# Substitutions in a minibinder directed at FlgD

FlgD is a bacterial flagellar hook assembly protein, and the target here was a sequence from Clostridia. All structures and effects on binding were computational predictions, and none was measured.

Target sequence: MAVNPIGENSSVQSWASREILKKDDFLRLLITQLRQQDPLDPVDNTEFVAQMTQLTSLEELQDMNENLEKLVEIQEILGKQESFFSAAALLGKGVEAKNPETGEEFAGQVRGFYSREGEITLVLDDSEIPASWVYRVGIAEEGEQVQ

The site comprised a helical stretch of the target, from Lys70 to Ala89, the loop residue Leu91, and a strand from Arg111 to Arg116. The 78-residue binder paired its first strand with the target strand and laid its second helix along the helical stretch.

Starting binder: STREEALEAIEEQFERAQEAVANGDEISFDIVLVVPLDDDGELDEDDIELVRDALIAMYRWLQRKRIERVLGLPSDDQ

This is the structural model for those sequences.
Amino acid sequence: MAVNPIGENSSVQSWASREILKKDDFLRLLITQLRQQDPLDPVDNTEFVAQMTQLTSLEELQDMNENLEKLVEIQEILGKQESFFSAAALLGKGVEAKNPETGEEFAGQVRGFYSREGEITLVLDDSEIPASWVYRVGIAEEGEQVQ
Amino acid sequence: STREEALEAIEEQFERAQEAVANGDEISFDIVLVVPLDDDGELDEDDIELVRDALIAMYRWLQRKRIERVLGLPSDDQ
């Protein structure tokens, strides 16, 4: 496997390859400037180099923004995974829940759940409630409600 | 038996998820599960653990495929 360490040689779409592409563009532009240079009056390339450095920095900021968008999306995926695993851990356990808007209370053993658009609904014996309403989890074998 | 029904439901949902990944379709499924009961209408702890483990494995696989798609990694499935 002839790939370099992480960050330098990955696929064409990887973050690591963008420096190579920018260097080629910089060299092409520099060569073009030098070919038009008057041999008697050397061109000061300091301003050109500064402009190319600024362009490269802008492209790096754009790449960083794309990576941040991907990280946010991944964080949402992982958050939904944690909610799903938490609901699965409730299977067979007794829970107590309260509707935060009405104050209505629910209690029962979790017999199942479903996930719809990332939201978890617990299925109790005779009711279905959002998992977010749960405020207490007990051991199902006792069967007593905790208030 | 309700145990076999729960496992069949999980397997069916997993097959649909595998097809969606293979076709490049949206990986968004509603998951519905009811834990099996014994003859007395009580939950069997061994059945609950089996169902829970199957659900976790399926969902972990699904979320991994979603992450791979976000990162632009190739989907090598099945």

Each variant was built on, and compared with, the working design, meaning the best one found up to that point.

## I56V/Q63V

With I56V/Q63V, the binder was predicted to bind more tightly. In its second helix, Val56 retained the contact that isoleucine had made with target Phe85. Val63 gave up glutamine's hydrogen bond to the backbone of target Ile77 but still lay against Ile77 and Gln81, where a compact nonpolar group may fit better. Elsewhere, binder Asp30 gained a hydrogen bond to the backbone of target Glu117. Both substitutions were carried forward.

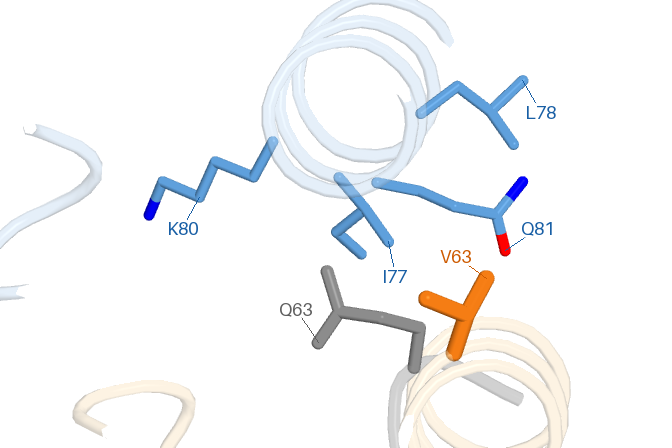
Q63V beside target Ile77, Leu78, Lys80 and Gln81, with the old side chain gray, the new one orange and target residues blue. The close-ups each come from a single predicted structure, whose polar contacts are dashed; the description keeps to bonds found in a majority of the models.

## L33F/V51I

L33F/V51I was a predicted improvement on the working design. Phe33 preserved the binder strand's backbone hydrogen bond with target Phe113 and also reached target Leu91, possibly covering more nonpolar surface. Helix residue 51 only grazed Leu91, whether as valine or isoleucine. Their contributions were not separated, and both were kept.

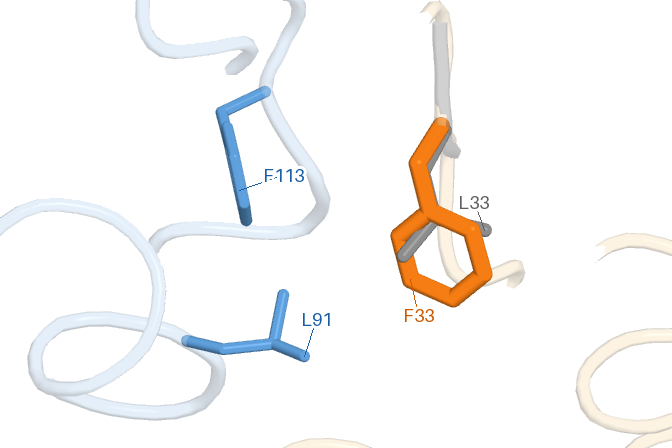
L33F with target Leu91 and Phe113.

## L37S/V70D

Applied to the working design, L37S/V70D was essentially neutral for predicted binding. Loop residue 37 lost most of its contact with target Arg111. Near the binder helix's end, Asp70 gave up valine's contacts with target Lys70, Glu73 and Ile74 and brought a like charge close to Glu73. These losses had little apparent cost, suggesting tolerant edges to the interface. The pair was not adopted.

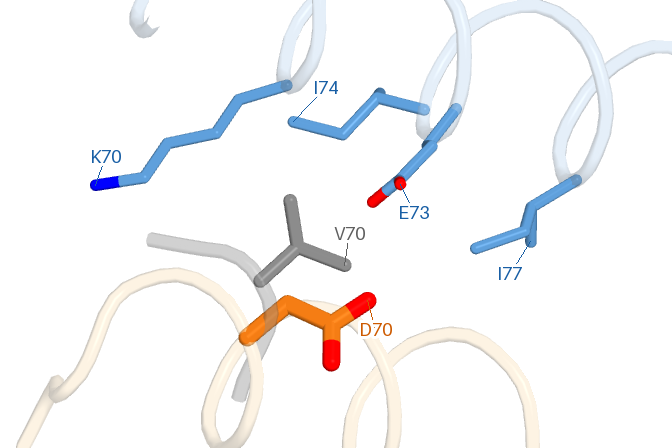
V70D with target Lys70, Glu73, Ile74 and Ile77.

## Y59K/V63A

Y59K/V63A weakened the computed affinity and was discarded. In the middle of the binder helix, Lys59 still met target Gln81, Phe84 and Phe85, but offered a flexible, charged chain in place of an aromatic ring. Ala63 scarcely reached target Ile77 and Gln81. Either could have loosened the fit.

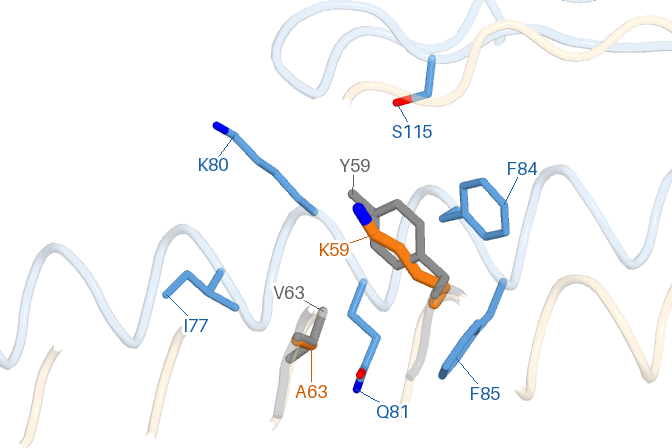
Y59K/V63A with target Ile77, Gln81, Phe84 and Phe85.

## Y59F/I67Q

Carrying Y59F/I67Q, the binder was expected to bind less well, and neither was retained. Phe59 kept tyrosine's partners and added target Lys80, whereas Gln67, two helical turns along, kept target Ile74 but lost Ile77. A polar amide may suit these isoleucines poorly, although removal of the tyrosine hydroxyl could also have mattered.

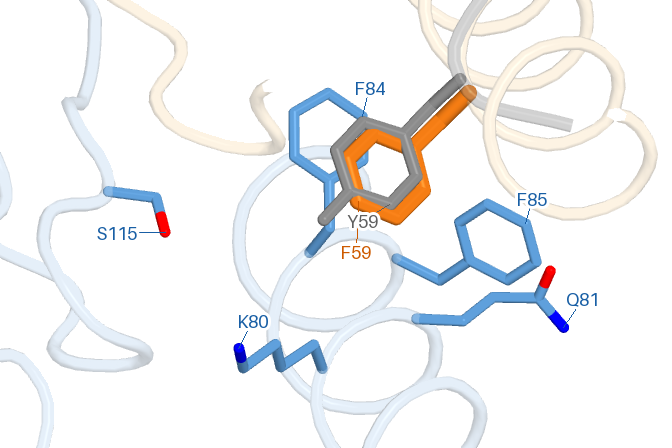
Y59F with target Lys80, Gln81, Phe84 and Phe85.

## F29T/D38E

Against the working design, F29T/D38E roughly tied in predicted binding and was set aside. The binder's Phe29 had rested on target Ile77 and Lys80, while threonine only brushed Lys80 and Ser115. Residue 38 remained marginal to target Arg111. Neither loop position seemed essential.

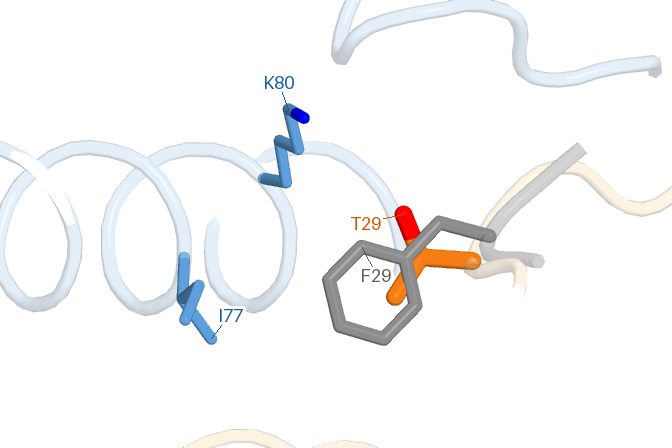
F29T with target Ile77 and Lys80.

## R52I/V56F

With R52I/V56F, the modelled binder held the target less tightly, and the pair was dropped. Arg52 of the binder helix had contacted target Ala88 and Leu91 and hydrogen-bonded to their backbones, despite lying near the like charge of Lys93. Isoleucine kept only a contact with Ala88. Phe56 added Ala88 to its existing partner, Phe85, but the ring may have crowded this junction.

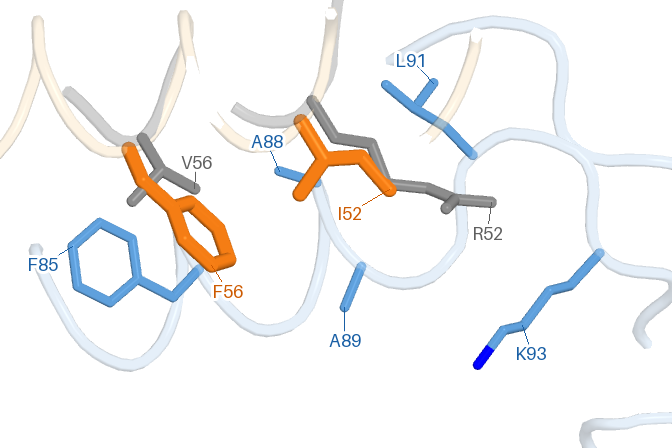
R52I/V56F with target Phe85, Ala88, Leu91 and Lys93.

## D30E/R52T

D30E/R52T marked a predicted regression and was not kept. In the loop preceding the binder strand, Glu30 touched target Arg116 and Glu117 but lost aspartate's hydrogen bond to the Glu117 backbone. Thr52 reached only target Ala88 and lacked arginine's hydrogen bonds. Either loss might explain the decline.

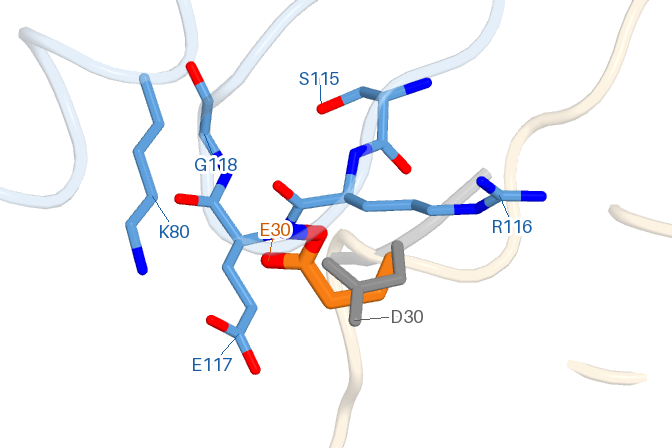
D30E with target Ser115, Arg116 and Glu117.

## F33L/V56I

Applying F33L/V56I, which restored two starting residues, was about neutral for computed binding. Leu33 relinquished target Leu91 but kept its backbone bond to Phe113, and Ile56 still met Phe85. This suggested that the earlier gains owed more to Q63V and V51I, although interface contacts did not explain a benefit from Ile51. The working design stood.

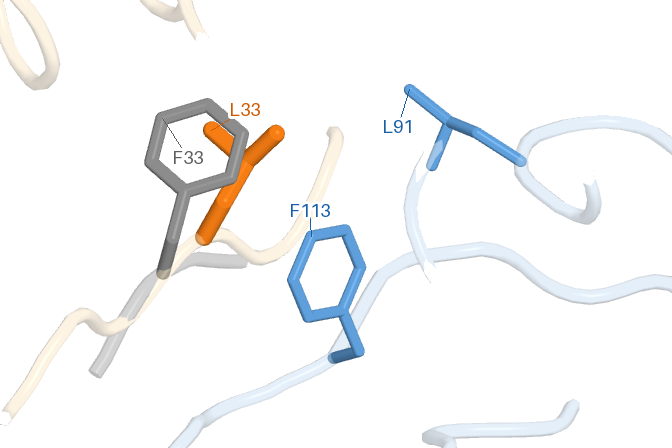
F33L with target Leu91 and Phe113.

## I31W/R52I

I31W/R52I left the predicted affinity much as it was and was not adopted. In the binder strand, Trp31 maintained the contact with target Phe84 and the backbone bond with Ser115. Ile52 lost arginine's hydrogen bonds but this time touched both target Ala88 and Leu91. Unless tryptophan compensated, those bonds were dispensable, pointing to Phe56 as the likelier liability in R52I/V56F.

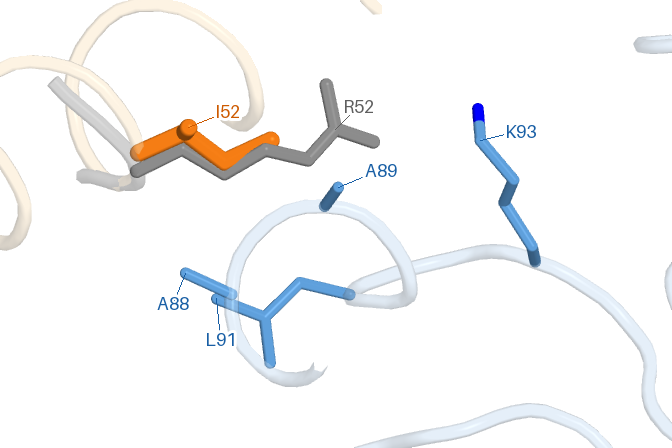
R52I with target Ala88, Leu91 and Lys93.

## V63F/R66Q

With V63F/R66Q in place, the binder was expected to bind far worse, and the pair was rejected. Phe63 left target Ile77 for Lys80, Gln81, Phe84 and Phe85, largely the surface already served by binder Tyr59. Gln66, one helical turn along, still touched Ile77. Crowding by the new ring seemed the more probable cause.

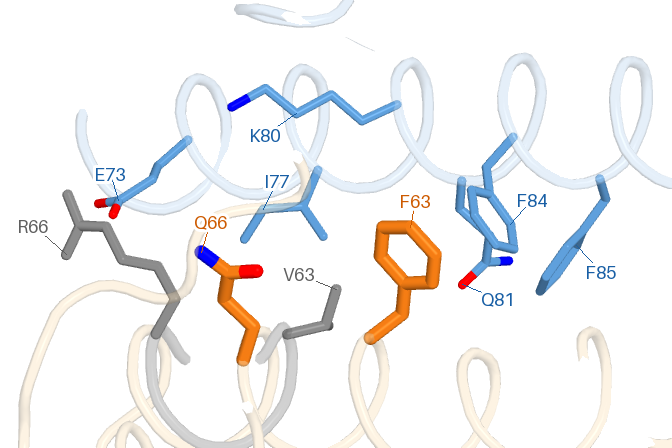
V63F/R66Q with target Ile77, Lys80, Gln81, Phe84 and Phe85.

## D30L/R60L

D30L/R60L lost heavily to the working design in predicted binding and was discarded. Leu30 stayed against target Arg116, but without a complementary charge or the hydrogen bond to Glu117. Leu60, in the binder helix, touched target Phe85 as arginine had. The binder also shifted on the target, making the loss difficult to assign.

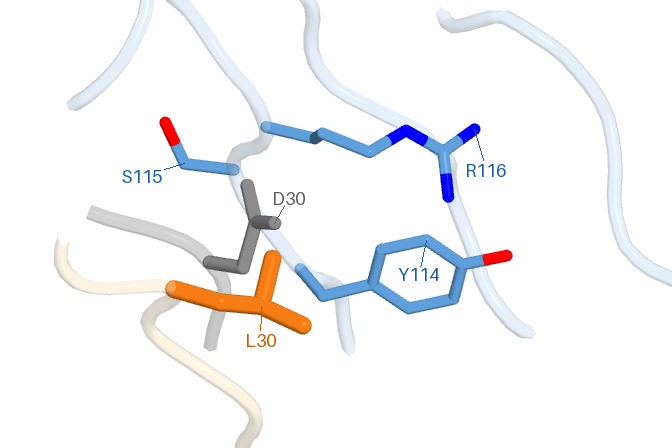
D30L with target Tyr114, Ser115 and Arg116, the old binder superimposed on the new pose.

## R52L/R60V

With R52L/R60V, binding was predicted to be much weaker, and neither was kept. Leu52 retained target Ala88 and Leu91 without hydrogen bonds, Val60 made only glancing contact with target Phe85, and the binder again moved. Both variants lacking Arg60 had thus shifted and fared badly. Its long, charged side chain may help position the helix, although it was never replaced alone.

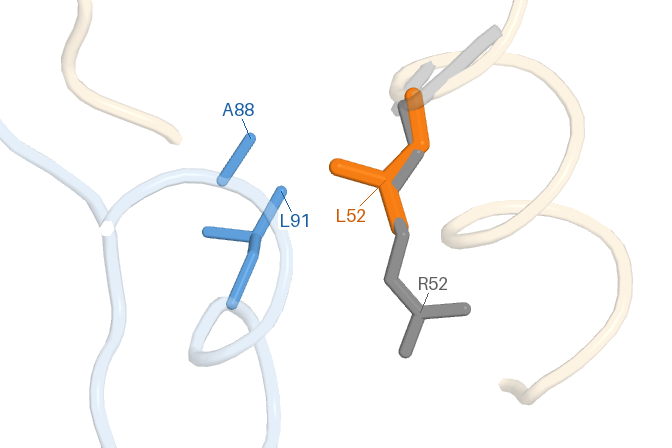
R52L with target Ala88 and Leu91, the old binder superimposed on the new pose.

## I31F/V56I

I31F/V56I brought no appreciable predicted change and was not carried forward. Phe31 kept the contact with target Phe84 and the backbone bond to Ser115, while Ile56 stayed against Phe85. Position 31 therefore appeared to accept aliphatic and aromatic groups alike.

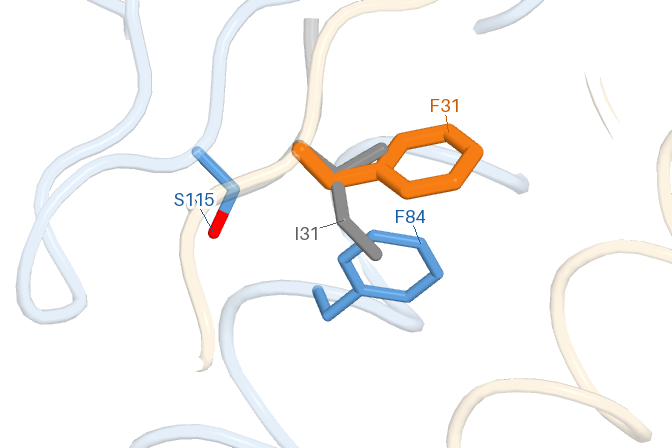
I31F with target Phe84 and Ser115, the old binder superimposed on the new pose.

## R52D/Y59N

Applied to the working design, R52D/Y59N strongly disfavored modelled binding and was dropped. Asp52 lost target Leu91 and both backbone hydrogen bonds, keeping only Ala88. Asn59 lost target Gln81 and presented a small amide to Phe84 and Phe85. Short polar groups probably covered this largely nonpolar surface poorly.

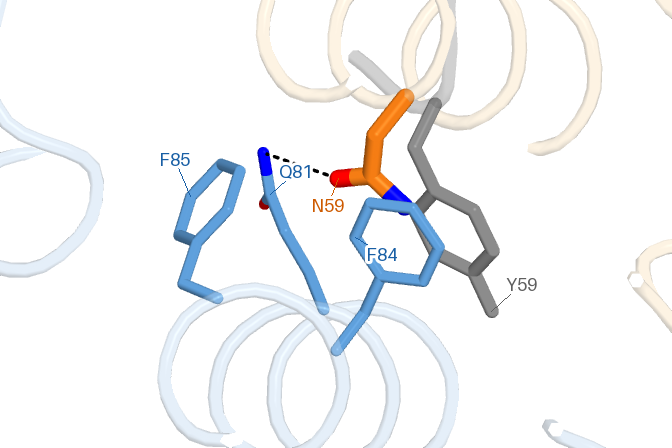
Y59N with target Gln81, Phe84 and Phe85, the old binder superimposed on the new pose.

## L37E/R66A

L37E/R66A improved the predicted affinity, and both were adopted. Glu37 had less contact with target Arg111 than leucine had, though its opposite charge may have helped at a distance. Ala66 still touched target Ile77 while removing a positive charge from the vicinity of Lys80, which binder Tyr59 now contacted. Both electrostatic explanations remained tentative.

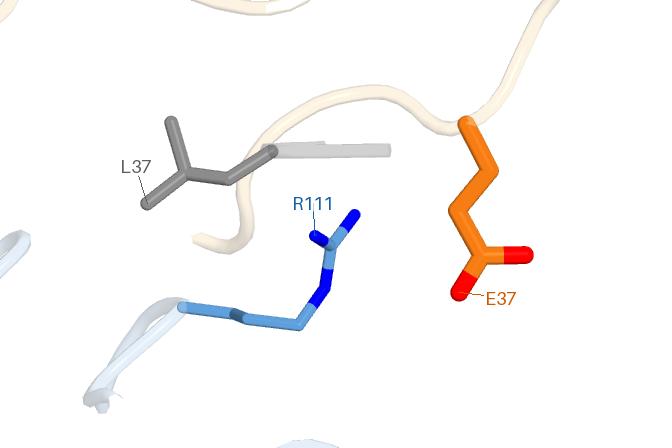
L37E with target Arg111, the old binder superimposed on the new pose.

## The final design and the preferences of the site

The best design combined L33F/L37E/V51I/I56V/Q63V/R66A. It was predicted to bind far better than the starting binder, and its interface was modelled with confidence.

Final binder: STREEALEAIEEQFERAQEAVANGDEISFDIVFVVPEDDDGELDEDDIELIRDALVAMYRWLVRKAIERVLGLPSDDQ

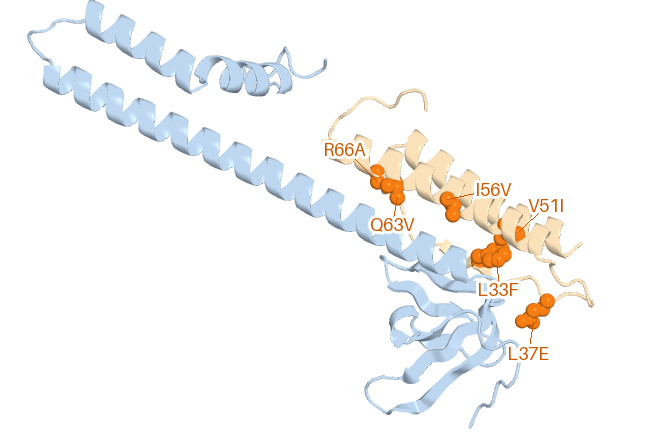
The final complex, with the target pale blue, the binder pale orange and side chains that differ from the start as orange spheres.

Although substitutions were only examined in pairs, the predictions favored a consistent arrangement. Binder residues 31, 33 and 35 bonded through their backbones to target Ser115, Phe113 and Arg111, with several hydrophobic side chains acceptable at 31 and either leucine or phenylalanine at 33. Aspartate was preferred at binder position 30, beside target Arg116 and Glu117.

The binder helix covered target Ile74, Ile77, Phe84 and Phe85. Here the predictions favored tyrosine at 59, arginine at 60, valine or isoleucine at 56, valine at 63 and isoleucine at 67, with Leu55 unchanged throughout. Arginine suited 52, and isoleucine was tolerated there in one pairing. Positions 29, 37, 38 and 70 appeared permissive, and alanine sufficed at 66. The changes to avoid, by these predictions, were bulky rings at 56 or 63, short polar residues at 52, glutamine at 67, and replacement of Asp30, Tyr59 or Arg60.